Interviewer: How does a small helical protein grip a surface that mixes greasy side chains with exposed acidic ones? That is the problem posed by this site on a protein adenylyltransferase from Methanomicrobiales.

The target sequence is: MPEAGKTSLPSTDKVPYTCIMSEYASIKKEVLTKLEANLPEIRERFGIETIGIFGSVSREEDTPDSDVDVLYAFKTGGVPLREFFAFKQYLEDLFGRTVDLVPVRWLAPSLRPYIERDMILFEANKAEA

The starting minibinder, 90 residues long, is: MSIEEKIEKLISELPEELKKAHEEAVKNNLGPDPLNRVVSEKMEAIIQLAKKDKKIRINALNEVEKMLKEKGEAGRTVMSRLRVMKKYFG

This is the structural model for those sequences.
């Protein structure tokens, strides 16, 4: 808690107004860093072959209210629905944001070109970077 | 049949198709794939019919969303796809 109101806090009179009112910064780098750091667990625990982002976060057009749009592919035909929902929750906990999960396999033809233009993927077992 | 009537027919078919896909997923331990296939195919057909008229497109997406909200686990499985489609086509 704060506990808050009874605790003596240092004065912020010297803090520039603009520092307190700093503009929102995109979470793209944070999201990509978190994905890369957790890839082993994501792949092993949830059977994920490919994972990445697309949409506003990938374009650095996100706002504080933006969902994280995640593109994924399972190593096999998938995992049970319970595990799929656990995967969604895991990512939401990791990013602190609502996550929209979209599978690569059943991506609608009309959506594909838009997503492929801005997607950023981490793939397993690829020869190229 | 009008474009709106064609779209309503496609939407009316989706509950039973989704139910069958959900049963298949549970029975064969396939996860979300059968449900995503059905919704992807149906929504692509709807979007193509509605591509020239944003109001028709928005109305169709909202109707599908309303239906999915009433379908429990099956609806929750594919709701992210619908939300993404609304971002690009709504």
């Amino acid at each position: 808690m704060p506990e808050a109101g009874k605790t003596s806090l240092p004065s912020t009179d010297k803090v520039p107004y603009t520092c307190i009112m700093s503009e929102y910064a995109s979470i793209k780098k944070e999201v990509l860093t978190k994905l890369e750091a957790n890839l082993p667990e994501i792949r092993e625990r949830f059977g994920i072959e490919t994972i990445g982002i697309f949409g506003s976060v990938s374009r650095e057009e996100d706002t504080p209210d933006s969902d994280v749009d995640v593109l994924y592919a399972f190593k096999t035909g998938g995992v049970p629905l319970r595990e799929f929902f656990a995967f969604k929750q895991y990512l939401e906990d990791l990013f602190g944001r609502t996550v929209d999960l979209v599978p690569v396999r059943w991506l609608a033809p009309s959506l594909r070109p838009y997503i492929e233009r801005d997607m950023i993927l981490f793939e397993a077992n690829k020869a190229e970077a | 049949m009008s474009i709106e009537e064609k779209i309503e027919k496609l939407i009316s078919e989706l509950p039973e198709e989704l139910k069958k896909a959900h049963e298949e997923a549970v029975k064969n331990n396939l996860g979300p794939d059968p449900l995503n296939r059905v919704v992807s195919e149906k929504m692509e057909a709807i979007i193509q019919l509605a591509k020239k008229d944003k109001k028709i497109r928005i109305n169709a997406l909202n109707e599908v969303e309303k239906m999915l909200k009433e379908k429990g686990e099956a609806g929750r499985t594919v709701m992210s796809r619908l939300r993404v489609m609304k971002k690009y086509f709504g």

Designer: It needs hydrophobic cover for the target's L81, F84, W106 and L111, and polar partners for its D69 and D100, mostly supplied by binder helices 2 and 4. All structures here are computed, and every verdict on binding is a prediction from a modeled interface, not a measurement. Each mutant is compared with the parent, the best design so far.

Interviewer: What does H22L do, in the binder's first helix?

Designer: The mutant is a poorer predicted binder. Histidine and leucine both only graze the target's L81, so the contacts don't explain the loss.

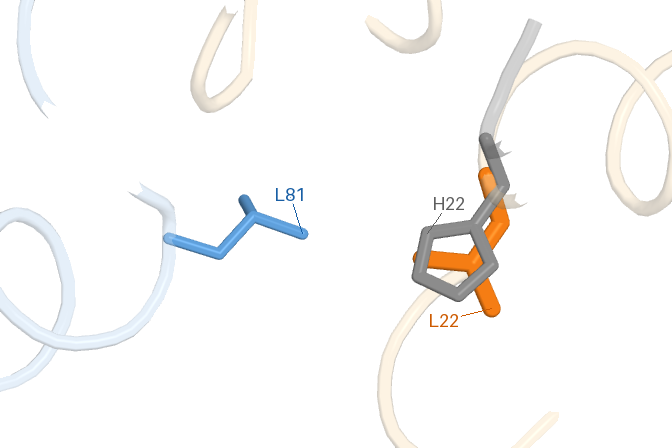
H22L beside target L81, with the old side chain gray, the new one orange and target residues blue. The close-ups each come from a single predicted structure, whose polar contacts are dashed; the text follows the consensus of the predictions, so the two can differ.

Interviewer: And E44D in helix 2, with G90Q at the tail?

Designer: Predicted binding is about the same, so the parent stays. E44 rests against the target's P109 and S110 and hydrogen-bonds to the backbone and side chain of S110. The shorter aspartate gives up those bonds and sits against A108 and P109. Position 90 makes no lasting contact either way.

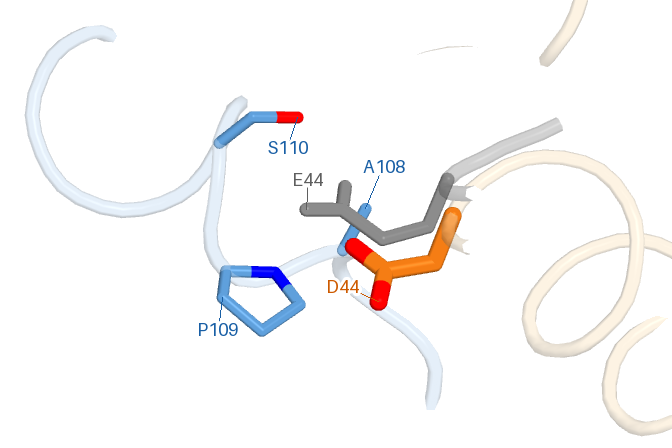
E44D with target A108, P109 and S110.

Interviewer: What about R81Q, in helix 4?

Designer: This is a better predicted binder and becomes the parent. Arginine hydrogen-bonds to the backbone of target W106, whereas glutamine lies against P103, and the binder's N36 gains a hydrogen bond to target Y72. A smaller, neutral side chain may fit this spot more comfortably.

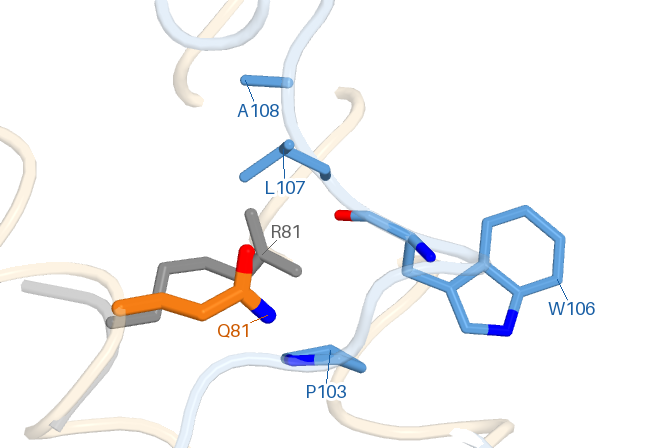
R81Q with target P103, W106, L107 and A108.

Interviewer: How does K87M fare, on the same helix?

Designer: It gives a poorer predicted binder. Lysine forms salt bridges with the target's D69 and D100, while methionine finds no stable partner. The binder's P32 also slips off target F74 and L81. The acidic pair probably needs that positive charge.

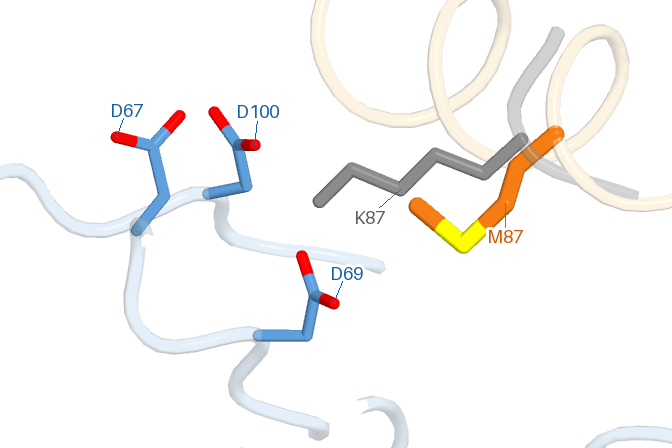
K87M with target D67, D69 and D100.

Interviewer: And R83L, one turn away?

Designer: It is a comparable predicted binder, and is not kept. Arginine's salt bridge to target D100 gives way to a glancing leucine contact. Perhaps the bridge is dispensable because the binder's K87 still pairs with D100.

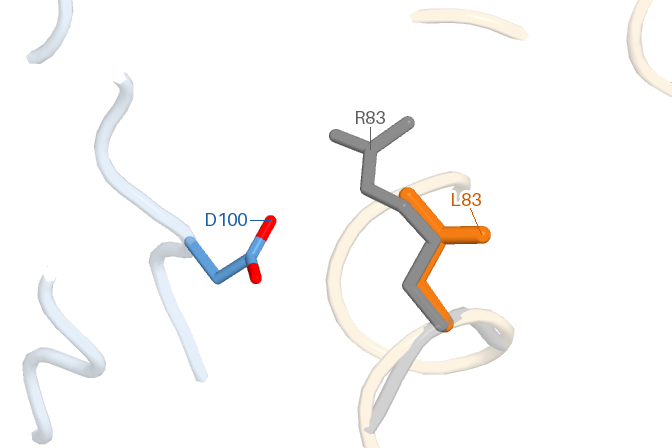
R83L with target D100.

Interviewer: What happens with G31I and D33T, where a loop enters helix 2?

Designer: The pair makes a poorer predicted binder. Isoleucine keeps glycine's backbone hydrogen bond to target V79 and adds packing against P80, L81 and F84. D33 only brushes target R105 and W106, while threonine meets W106 and bonds to the G77 backbone. However, binder P32, S40 and E73 lose contact with L81, W106 and F85, respectively. The new contacts may displace old ones, though neither change can be blamed alone.

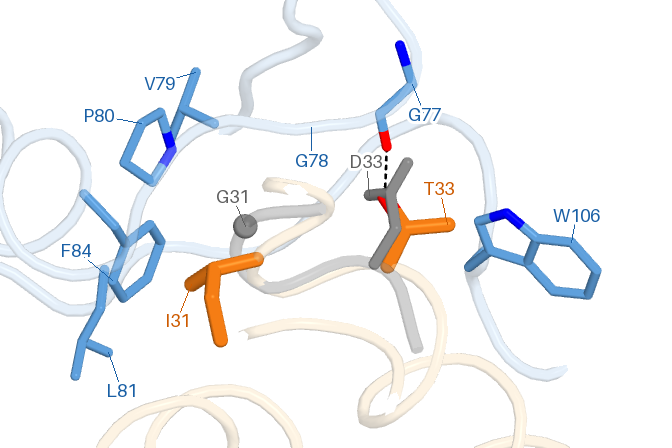
G31I and D33T with target G77, V79, P80, L81, F84 and W106.

Interviewer: What of P32G combined with R76K?

Designer: That mutant is a poorer predicted binder. Proline nestles against the target's F74, L81 and F84, while glycine scarcely reaches L81. In helix 4, lysine retains little of arginine's contact with target F85. Both changes thin the cover on this hydrophobic patch, and either could be responsible.

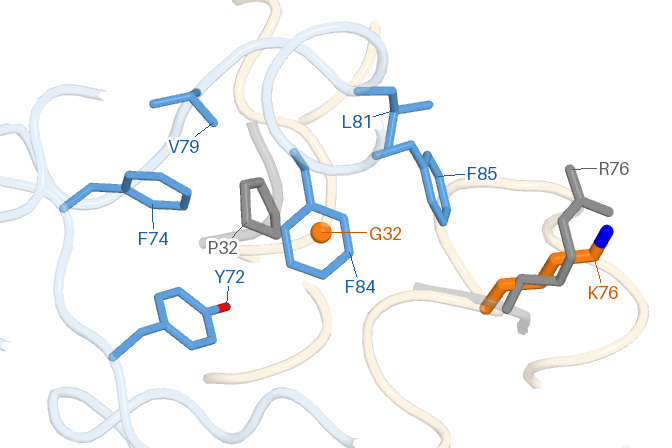
P32G and R76K with target F74, L81, F84 and F85.

Interviewer: How about L35I in helix 2, with Q81N?

Designer: Together they yield a poorer predicted binder. L35 leans on the target's L81, which isoleucine hardly touches. Q81 leans on target P103, while the shorter asparagine only skims L101, V102 and P103. Even conservative changes can loosen packing, though their effects aren't separated here.

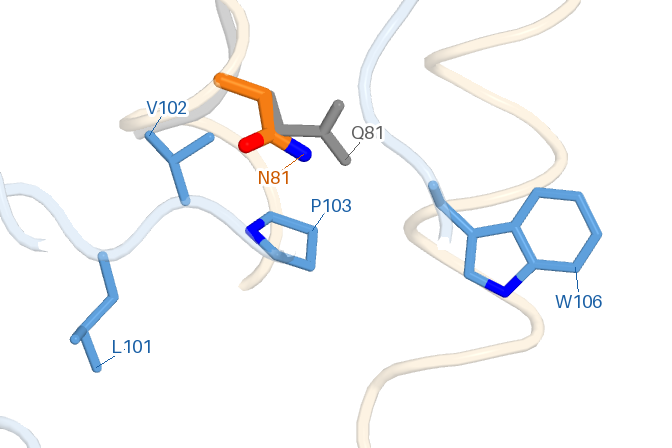
Q81N with target L101, V102, P103 and W106.

Interviewer: And P32L alone?

Designer: It is a poorer predicted binder than the parent. Leucine still meets the target's L81 and F84 but misses F74. Helix 4 contacts shift too: binder T77 gains some, while R76, S80 and V84 lose some. Proline's compact, rigid ring may seat the binder in a way that hydrophobicity alone cannot.

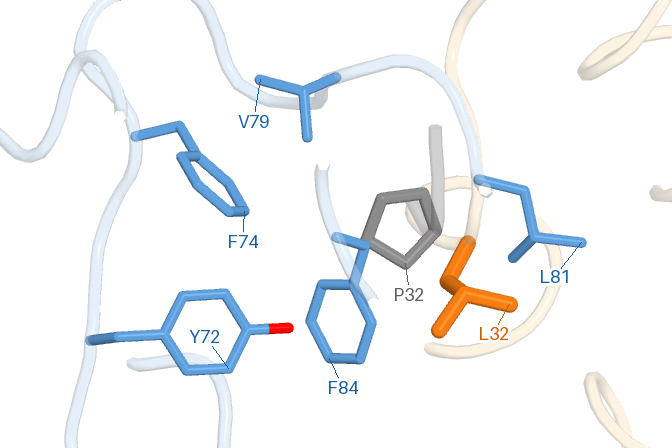
P32L with target F74, L81 and F84.

Interviewer: What do R37F and E41R do, along helix 2?

Designer: They leave predicted binding essentially unchanged, so the parent stands. Phenylalanine lies against target W106 just as arginine does, suggesting that this contact needs no positive charge. E41 has only a marginal contact with W106, and its replacement has no consistent one.

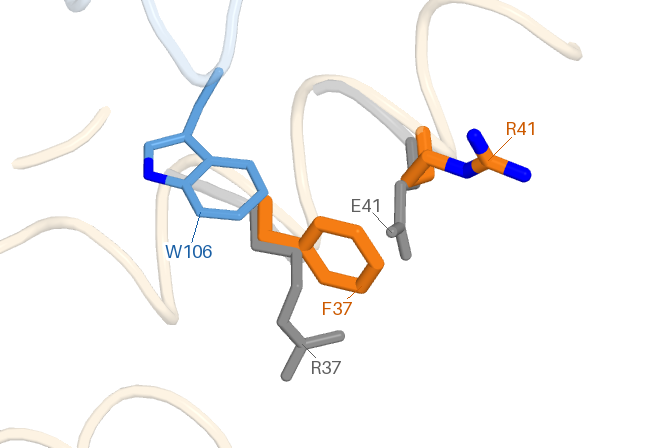
R37F and E41R with target W106.

Interviewer: And R37D, paired with Y88N at the end of helix 4?

Designer: The result is a poorer predicted binder. Aspartate stays against target W106, adding a hydrogen bond to it and a salt bridge to R105. But where tyrosine covers the target's F54, L111, Y114 and I115, asparagine reaches only L111 and Y114. Lost aromatic cover is a plausible cause, although Y88N isn't isolated.

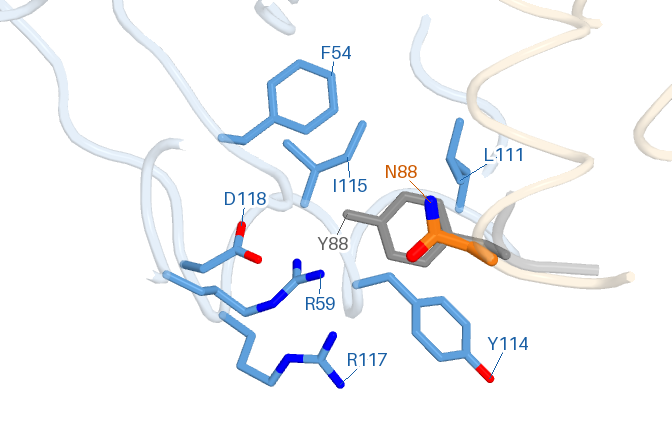
Y88N with target F54, L111, Y114 and I115.

Interviewer: What about S40T with R76A?

Designer: This is an equivalent predicted binder, and neither change is carried forward. Threonine preserves serine's packing and hydrogen bond to the backbone of target W106, and also touches A108. Alanine still meets target F85, so arginine's long side chain seems unnecessary in this combination.

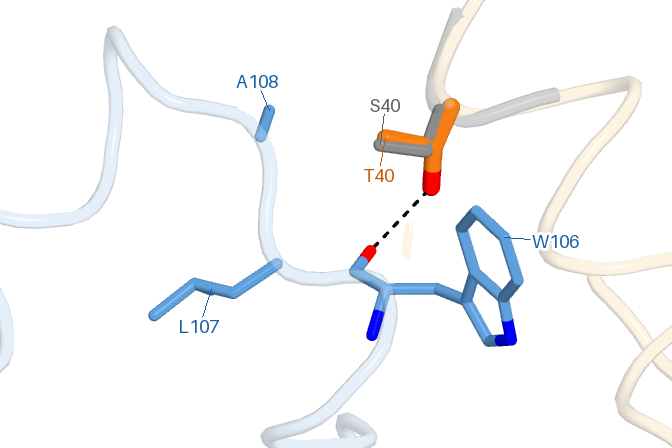
S40T with target W106, L107 and A108.

Interviewer: How does T77F turn out, in helix 4?

Designer: It is a poorer predicted binder. Threonine sits just at the edge of the target's L81, F84 and F85, and phenylalanine presses against them all. That looks like a good chemical match, so the contacts leave the result unexplained. The ring may simply be too bulky.

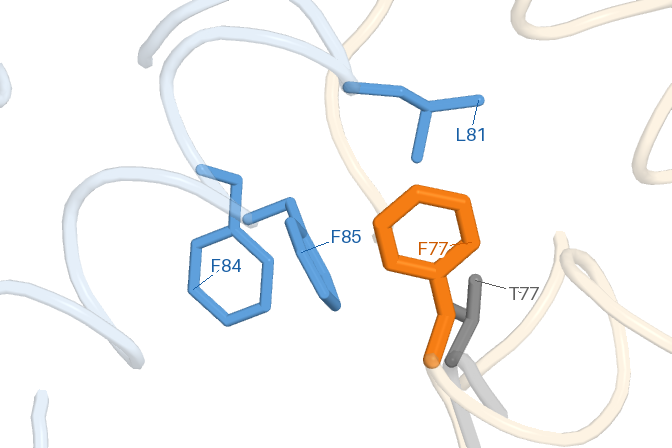
T77F with target L81, F84 and F85.

Interviewer: And N36A in helix 2, with K71S in helix 3?

Designer: This mutant is a better predicted binder, and both changes pass into the new parent. N36 hydrogen-bonds to target Y72 and touches P103 and W106, while alanine keeps only W106. Neither residue at 71 engages the target. Removing a partly buried amide could save the cost of stripping away its water, but the contacts show no obvious gain, and the credit can't be assigned.

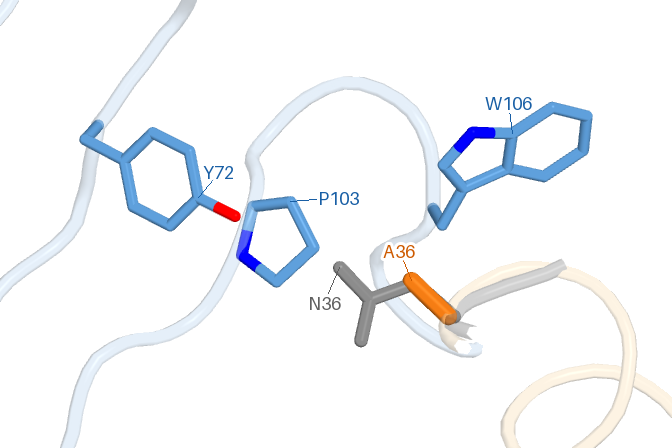
N36A with target Y72, P103 and W106.

Interviewer: What does E44I do to that parent?

Designer: It produces a poorer predicted binder. Isoleucine touches the target's A108 and P109 but lacks glutamate's hydrogen bonds to S110. Binder Q48 also loses its bond to S110, and V84 and M85 come away from target L111. Aspartate is tolerated in the earlier pair without bonding to S110, so acidic or polar character may matter more than those particular bonds.

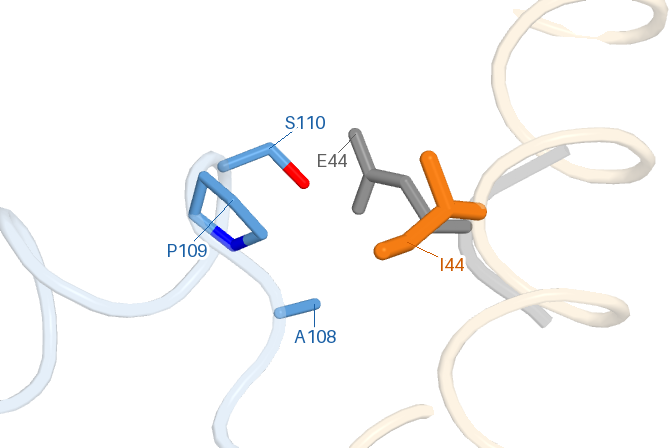
E44I with target A108, P109 and S110.

Interviewer: And E44A together with Y88I?

Designer: They make a poorer predicted binder. Alanine loses the bonds to target S110 and just grazes A108. Isoleucine contacts target L111 and Y114, as tyrosine does in this parent. Elsewhere, binder D33, Q48 and V84 lose their links to R105, S110 and L111, respectively. The outcome echoes E44I, but Y88I may contribute.

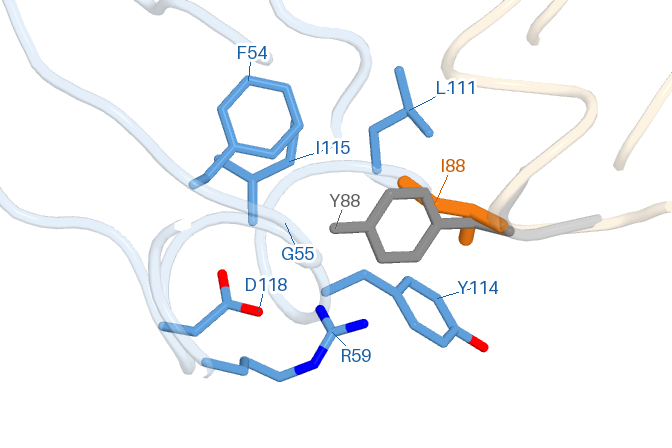
Y88I with target F54, L111, Y114 and I115.

Interviewer: What about S80D, in the middle of helix 4?

Designer: It is neither a better nor a poorer predicted binder, so serine stays. Both residues sit against target D100 and L101 and bond to the L101 backbone. Aspartate gains a salt bridge to target K88 but replaces serine's hydrogen bond to D100 with a close approach of like charges. The effects may cancel.

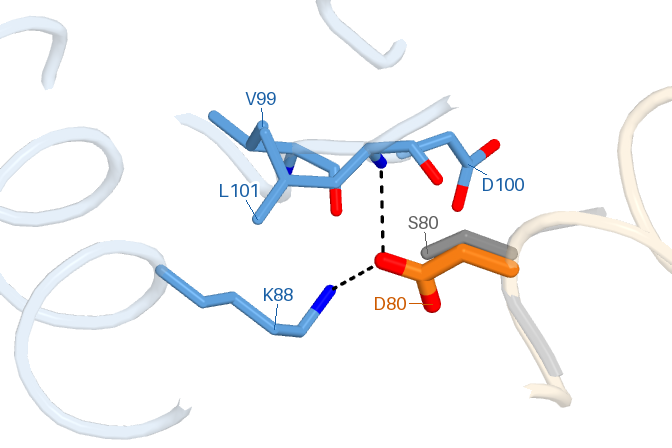
S80D with target K88, D100 and L101.

Interviewer: Which design comes out best overall?

Designer: The one carrying R81Q, N36A and K71S. It is a far better predicted binder than the start, with a confidently modeled interface.

Its sequence is: MSIEEKIEKLISELPEELKKAHEEAVKNNLGPDPLARVVSEKMEAIIQLAKKDKKIRINALNEVEKMLKESGEAGRTVMSQLRVMKKYFG

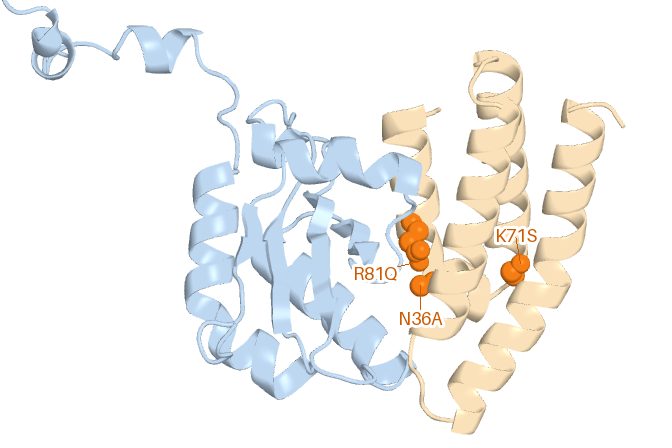
The whole final complex, with the target pale blue, the binder pale orange and side chains that differ from the start as orange spheres.

Interviewer: So what does this target want from a binder?

Designer: The predictions favor proline at binder position 32 against the target's F74, L81 and F84, and lysine at 87 for its D69 and D100. They favor glutamine at 81 against target P103, and an acidic residue at 44 near P109 and S110. Small hydroxyl side chains at 40 and 80 reach the target's backbone, and alanine suits 36 beside W106, at least alongside K71S. In the model, binder V84, M85, Y88 and F89 cover the patch around target L111, and both mutants replacing Y88 fare worse, though each has another change. Positions 37 and 83 look more forgiving.

The predictions argue against a nonpolar residue at 44 or 87, a large ring at 77, leucine at 22 and replacing P32. Extra contacts are no guarantee of better predicted binding, especially when established ones are lost along the way.